The target is a glutathione S-transferase from a jawed vertebrate: MPPYTIVYFPVRGRCEALRMLLADQGQSWKEEVVTGETWQQGSLKASCLYGQLPKFQDGDFTLYQSNAMLRHLGRSFGLYGKDQREAALVDVVNDGVEDLRCKYVSLIYTNYEAGKDDYVKALPGQLKPFETLLSQNQGGQAFIVGNQISFADYNLLDLLLIHEVLAPGCLKAFPLLSAYVARLSARPKLKAFLASPEHVNRPINGNGKQ

The starting design is a minibinder of 69 residues: SEDEILEKAARLLVQGRYDELDELYEENEEFFREFFRRFHGNEEYGRRRLSDEEFEELLKDYVKYLMQI

Modelled complex:
Amino acid sequence: MPPYTIVYFPVRGRCEALRMLLADQGQSWKEEVVTGETWQQGSLKASCLYGQLPKFQDGDFTLYQSNAMLRHLGRSFGLYGKDQREAALVDVVNDGVEDLRCKYVSLIYTNYEAGKDDYVKALPGQLKPFETLLSQNQGGQAFIVGNQISFADYNLLDLLLIHEVLAPGCLKAFPLLSAYVARLSARPKLKAFLASPEHVNRPINGNGKQ
Amino acid sequence: SEDEILEKAARLLVQGRYDELDELYEENEEFFREFFRRFHGNEEYGRRRLSDEEFEELLKDYVKYLMQI
């Protein structure tokens, strides 16, 4: 009985990579949905280590920071490379995913209408390192690092999927990333999750912009 | 609209445009005090004019909230 709970707003946001990881690993979890109204009351915020969500529970073990949650599960399920060298490379990728996610979030919430065109013009340069990494790993036919899926693959997949919504066709110039998204999305448990009403109906962001 | 005022404030803050941000606050003082009263659940914010520094700190908390979503 896996005792996982995600405490978060009713959005994909910083938790969809975590949800995809859990689903693809055959795990069930509980969603404790926090509304803006509940958050405004302040008691939950005060109880959070950094005054922020998401919060994650693995039984009586409570974690904060979405990337720490991914790493924790990466250790639990062997999704952190085959050795220390690969684990370092998984971290390199995941930190790069986080860098671009921060730029995406800033666009969505602070500068969407005025900044979207410039963001999309810059996007190929931001995506190219991931295409390069795939080209250097078995011709892009495996995972972002090594021969086994890692937590960075789930985070990268979510990042790529939300960018296809923001900028339809943004992966057309990147044949390895295009094939990678298709191949990972076709994994049976992940495919089922991506088609589920829970995923489909969950907004990407909290302000209706995507 | 209210959403447009908040988005502009967040944009000015993250871009470091503090003179324009302070002008936006001065032009919309009652709106921001009422918003922060509701957002932080703290009646004190509705009772007096906030200094520019207090406004900027409360807005940073709001932007931090946005970035977690």

The site has two main parts. The binder's C-terminal segment, K64 to I69, lies against a largely aromatic surface that includes target Y8, F9, W39 and Y109. Binder helix 1 meets target T110 and N111, with E7 forming a salt bridge to target K209.

Every structure and outcome here is computed, and none comes from a binding experiment. Each candidate derives from the parent, the best design so far. Residues belong to the binder unless marked as the target's.

## Candidate 1: H40Y

H40, in helix 2, grazes target Q40. With tyrosine in its place, predicted affinity is about the same, and the parent stays. The larger ring makes equally marginal contact.

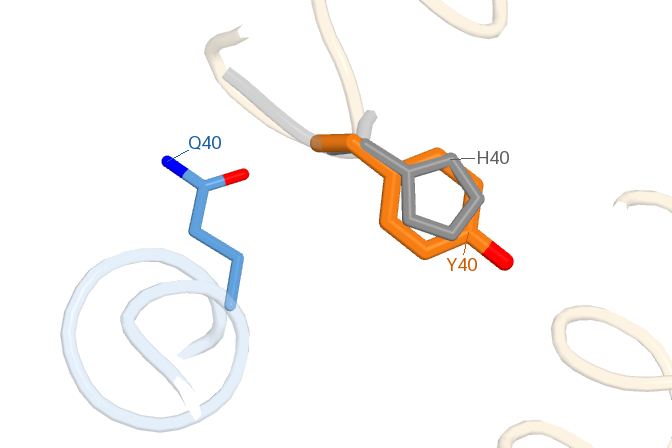
H40Y beside target Q40, with the old binder laid onto the new pose, the old side chain gray, the new one orange and the target blue. These views use one predicted model apiece and draw its polar contacts as dashes; only those that persist from model to model count as bonds in the text.

## Candidate 2: G41R and I69Q

Loop residue G41 brushes target Q40. I69 rests against target F9, V11 and Y109, and its backbone hydrogen-bonds to target Y8. The candidate is predicted to bind more tightly and becomes the parent.

Q69 lies against target F9 and G206, its backbone now bonding to target Y109, while R41 finds no lasting partner. A polar terminal side chain may suit this spot, but neither replacement is tested alone.

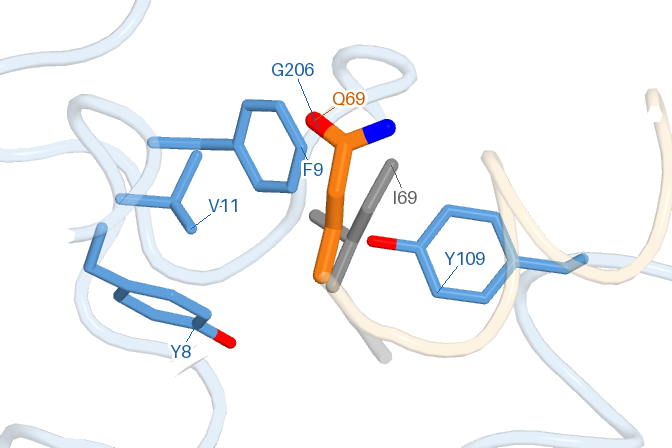
I69Q among target Y8, F9, V11, Y109 and G206.

## Candidate 3: H40Y

H40 still only skims target Q40. On this parent, tyrosine is computed to be favorable and is carried forward. Its own contact remains slight, while V14 now meets target T110. The effect seems to depend on the preceding replacements, perhaps through a shift in how the binder sits.

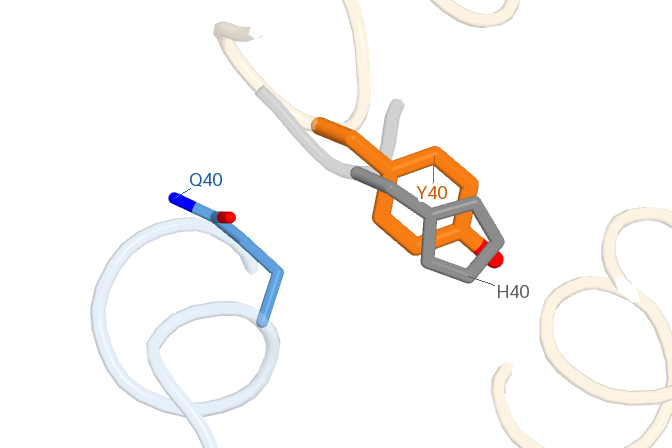
H40Y beside target Q40.

## Candidate 4: D19N and F39V

In helix 2, D19 has no steady target partner and F39 grazes target Q40. The modelled interaction is essentially unchanged, and the parent stays. V39 remains peripheral, and new contacts between E7 and target E113 bring no evident benefit.

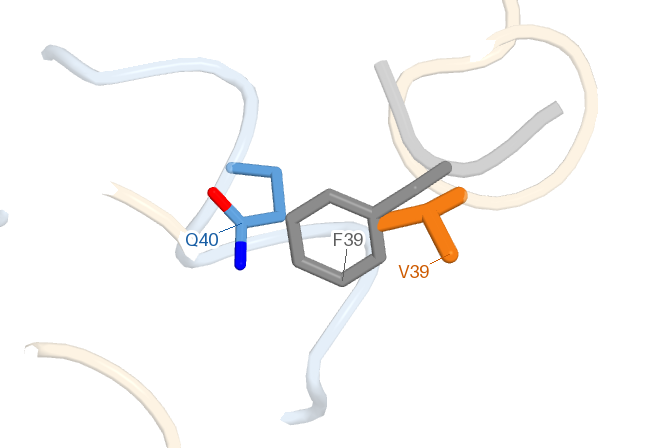
F39V beside target Q40.

## Candidate 5: F31L and L50I

Neither F31 in helix 2 nor loop residue L50 engages the target. The predicted effect is neutral, so neither replacement is kept. Both new residues stay off the interface and preserve hydrophobic character, which may explain the tolerance.

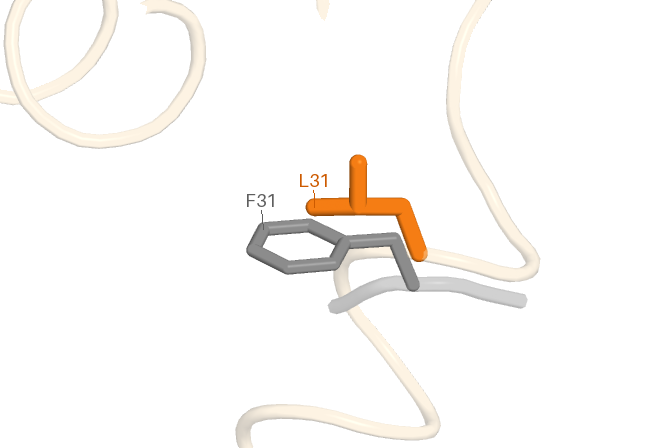
F31L, with no target residue close enough to draw.

## Candidate 6: F39V

F39, in light contact with target Q40, is now replaced alone. Predicted affinity hardly moves, and the parent stands. V39 and Y40 both settle against target Q40, suggesting that this edge does not need a ring at position 39.

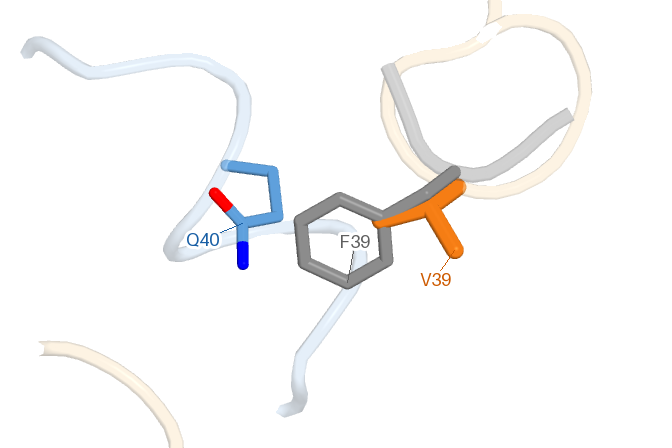
F39V next to target Q40.

## Candidate 7: A10Y and L66W

A10 sits against target T110, and L66 against target Y109. With both enlarged, the candidate is predicted to bind much more weakly and is dropped.

Y10 additionally reaches target Y109, and W66 target G206 and N207, but R11 loses its packing and its hydrogen bond to the target T110 backbone. One or both rings probably crowd helix 1 out of position.

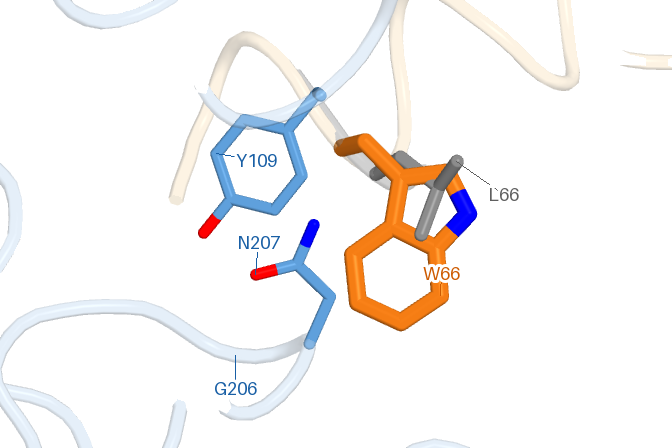
L66W with target Y109, G206 and N207.

## Candidate 8: E30D

E30, in helix 2, makes no lasting target contact. Shortening it leaves predicted affinity about level, and the parent is retained. D30 also stays off the interface. E7 exchanges its salt bridge to target K209 for a hydrogen bond to the target E113 backbone.

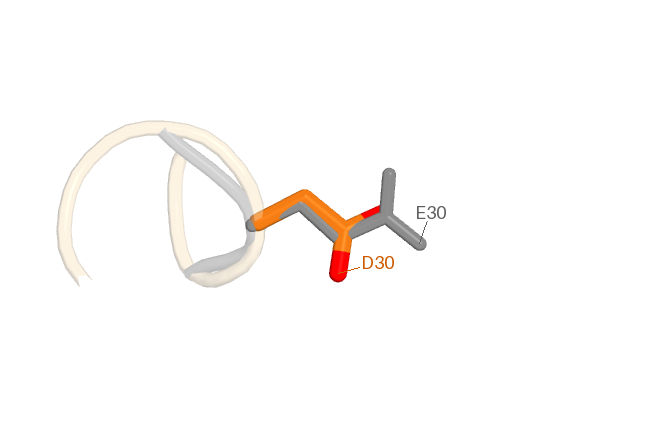
E30D, with no target residue in drawing range.

## Candidate 9: E44S

E44, in helix 3, has no regular partner on the target. Serine is computed to be neutral and is not adopted. It finds no partner either, and the E7 salt bridge again disappears, suggesting that this bridge contributes little.

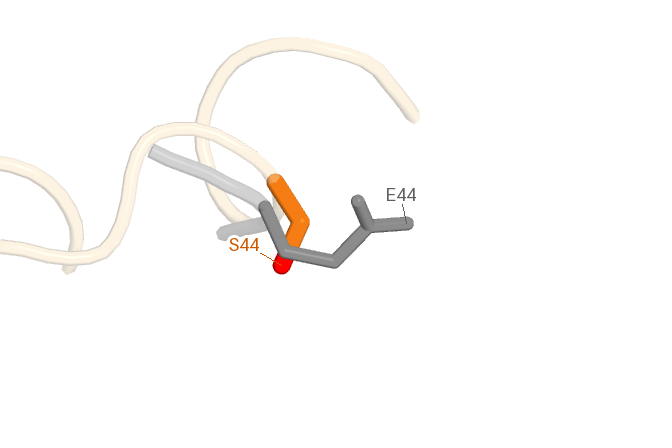
E44S, with no target residue near enough to show.

## Candidate 10: E4K

E4 lies in helix 1 without steadily touching the target. Reversing its charge has no appreciable predicted effect, so the parent remains. K4 makes no stable contact, and E7 gains contacts with target E113 to no apparent advantage.

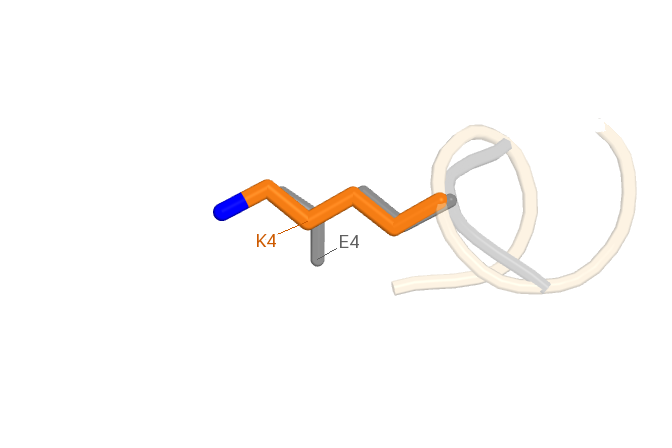
E4K, with no target residue close enough to appear.

## Candidate 11: Y40M and L66I

Y40 brushes target Q40, and L66 leans on target Y109. The modelled interaction gets much weaker, and the pair is discarded.

M40 and I66 lie against those same partners, while V14 leaves target T110. These contacts hardly explain so large a loss. Isoleucine branches close to the backbone and may fit helix 4 poorly, but Y40M could also be responsible.

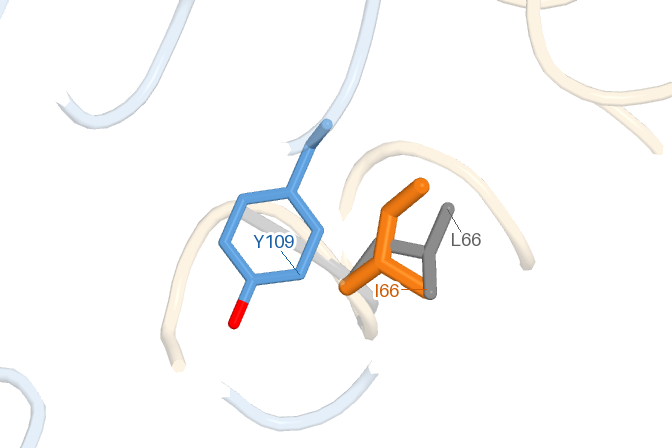
L66I against target Y109.

## Candidate 12: R11Q and Y40H

R11 lies along target T110 and N111 and hydrogen-bonds to both, while Y40 skims target Q40. Predicted affinity is lower, and the parent stays.

Q11 keeps only the bond to target N111. A salt bridge that R41 makes to target E37 in the parent also vanishes. Glutamine's shorter reach may matter, although undoing H40Y could itself account for the decline.

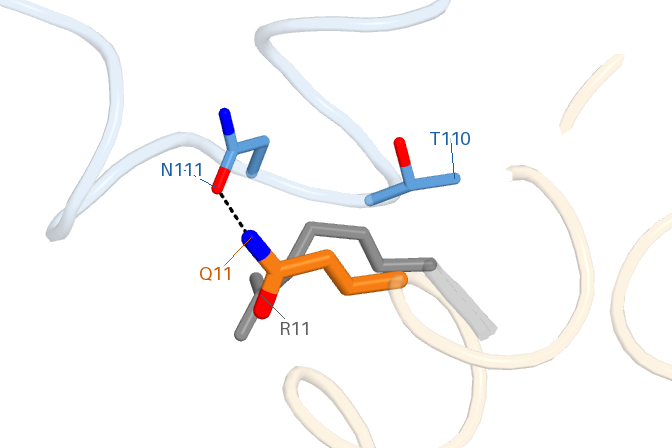
R11Q with target T110 and N111.

## Candidate 13: R41G and E56R

R41 pairs with target E37, whereas E56 in helix 4 has no steady partner. The candidate is predicted to bind about as tightly as the parent, which is kept. Neither new residue engages the target, so the bridge from position 41 appears dispensable.

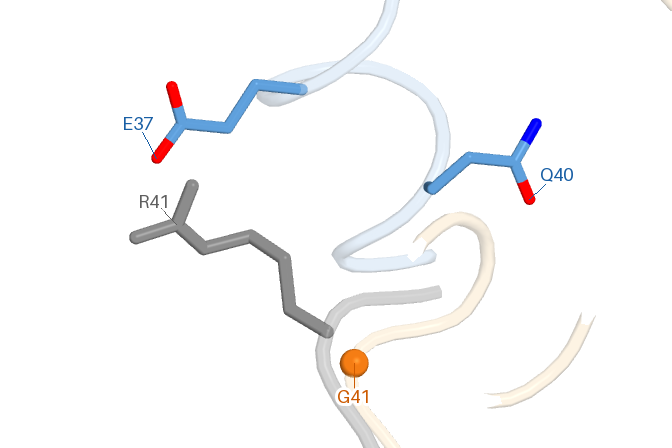
R41G near target E37 and Q40.

## Candidate 14: F35L

F35, in helix 2, makes no sustained target contact. The predicted effect of leucine is positive, and this candidate becomes the parent.

L35 is also off the interface, yet D3 takes over the salt bridge to target K209, and E7 engages target E113. Contacts from V14 to target T110 and from M67 to target V105 lapse. Repacking within the binder may adjust how its helices meet the site.

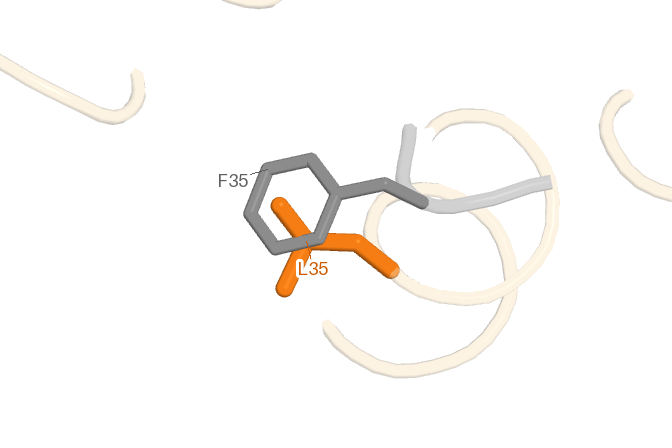
F35L, with no target residue within drawing distance.

## Candidate 15: R11V and Y40M

R11 packs and hydrogen-bonds at target T110 and N111, and Y40 just reaches target Q40. The pair is computed to be strongly unfavorable and is dropped. No reliable binding arrangement emerges. Valine lacks arginine's length and side-chain hydrogen-bond donors, a plausible cause, but the share of Y40M is again unresolved.

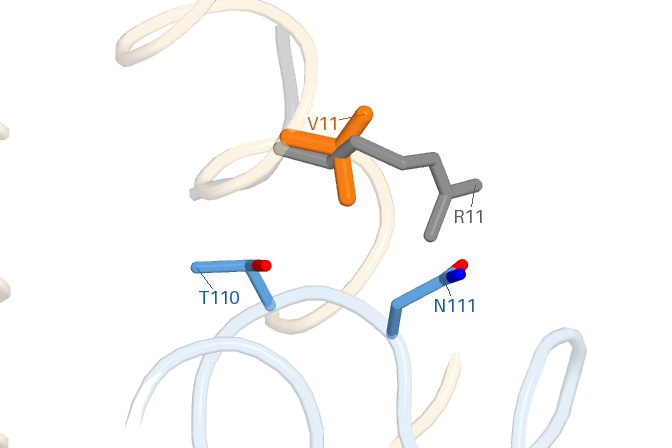
R11V near target T110 and N111, with the variant laid onto the parent's pose.

## Candidate 16: Q69W

Q69 rests against target F9 and G206. Predicted affinity is far lower with tryptophan, so glutamine stays.

W69 adds contacts with target P10, V11 and Y109, and its backbone bonds to target Y8. Meanwhile R11, F39 and R41 lose packing against target T110, G36 and E37, respectively. Accommodating the bulky indole seems to compromise the fit elsewhere.

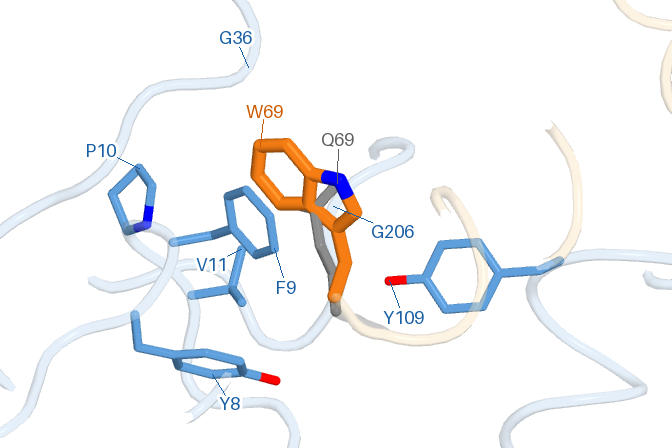
Q69W among target Y8, F9, P10, V11, Y109 and G206.

## Candidate 17: Y65R

Y65, in helix 4, nestles against target F9, G36 and W39. Arginine has a strongly negative predicted effect and is rejected. The binder can no longer be placed with confidence. A flexible, charged side chain is probably a poor substitute for a ring on this aromatic patch.

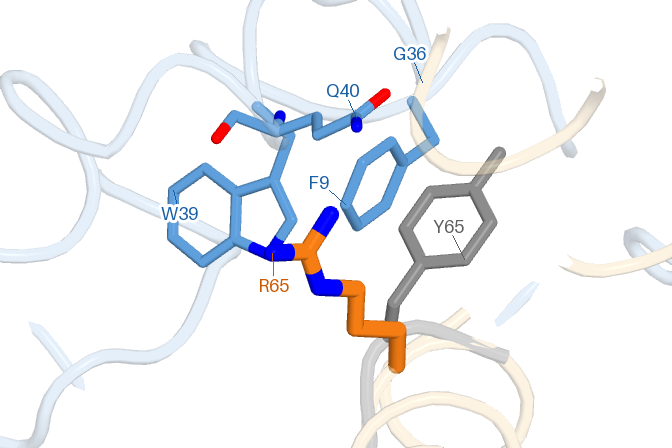
Y65R with target F9, G36, W39 and Q40.

## Candidate 18: E7Q and R41K

E7 runs along target T110 to E113, bonding to the backbone but bringing its negative charge near that of target E113. R41 forms a salt bridge with target E37. The modelled interaction gets stronger, and both replacements are kept.

Q7 hydrogen-bonds to the backbone of target I108, N111 and Y112, while K41 touches target E37 without a bridge. The neutral amide likely helps by removing repulsion and donating hydrogen bonds, which a carboxylate cannot do, though its effect is not separated from that of R41K.

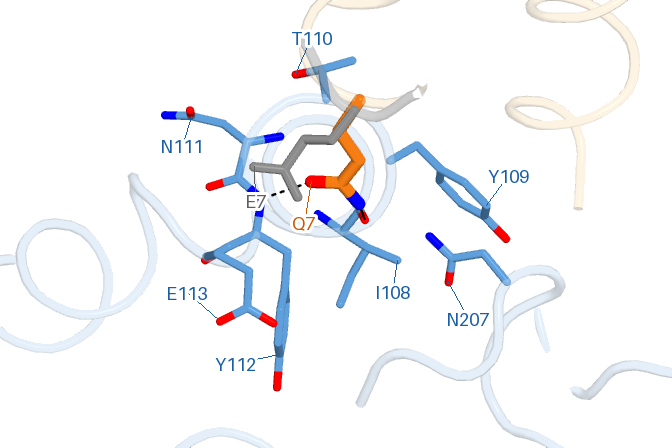
E7Q alongside target I108 to E113 and N207.

## What the target wants

Candidate 18 is the best design overall, carrying E7Q, F35L, H40Y, G41K and I69Q relative to the start. It is predicted to bind much more tightly than the starting design, with a confidently modelled interface.

Its sequence is: SEDEILQKAARLLVQGRYDELDELYEENEEFFRELFRRFYKNEEYGRRRLSDEEFEELLKDYVKYLMQQ

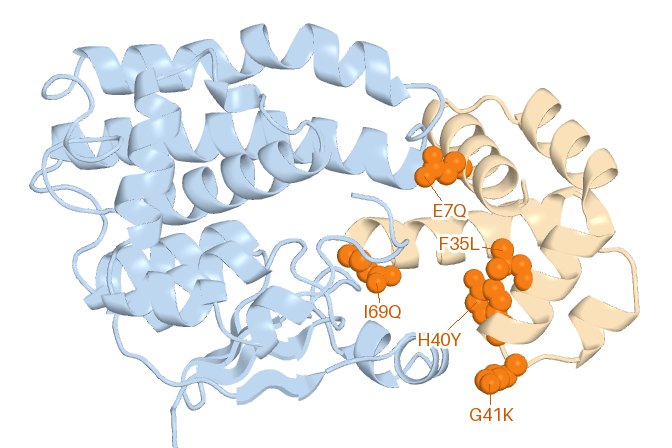
The final complex, with the target pale blue, the binder pale orange and the side chains that differ from the start as orange spheres.

The predictions favor a close-fitting C-terminal segment. Aromatic Y65 covers target F9 and W39, hydrophobic L66 and M67 meet target Y109, and Q68, never varied, hydrogen-bonds to target Y8 and L53. A modest, polar Q69 completes the segment. On helix 1, they favor a neutral amide at position 7, a small residue at 10 and a long hydrogen-bond donor at 11, although these preferences, like that for L66, rest on paired replacements.

Outside these anchors, the predictions favor L35 and, depending on context, Y40, while the peripheral charge changes tried make little difference. They argue most directly against arginine at 65 and tryptophan at 69, and also against enlarging 10 and 66 together. Extra contacts from bulky side chains bring no predicted gain here when the existing fit is disturbed.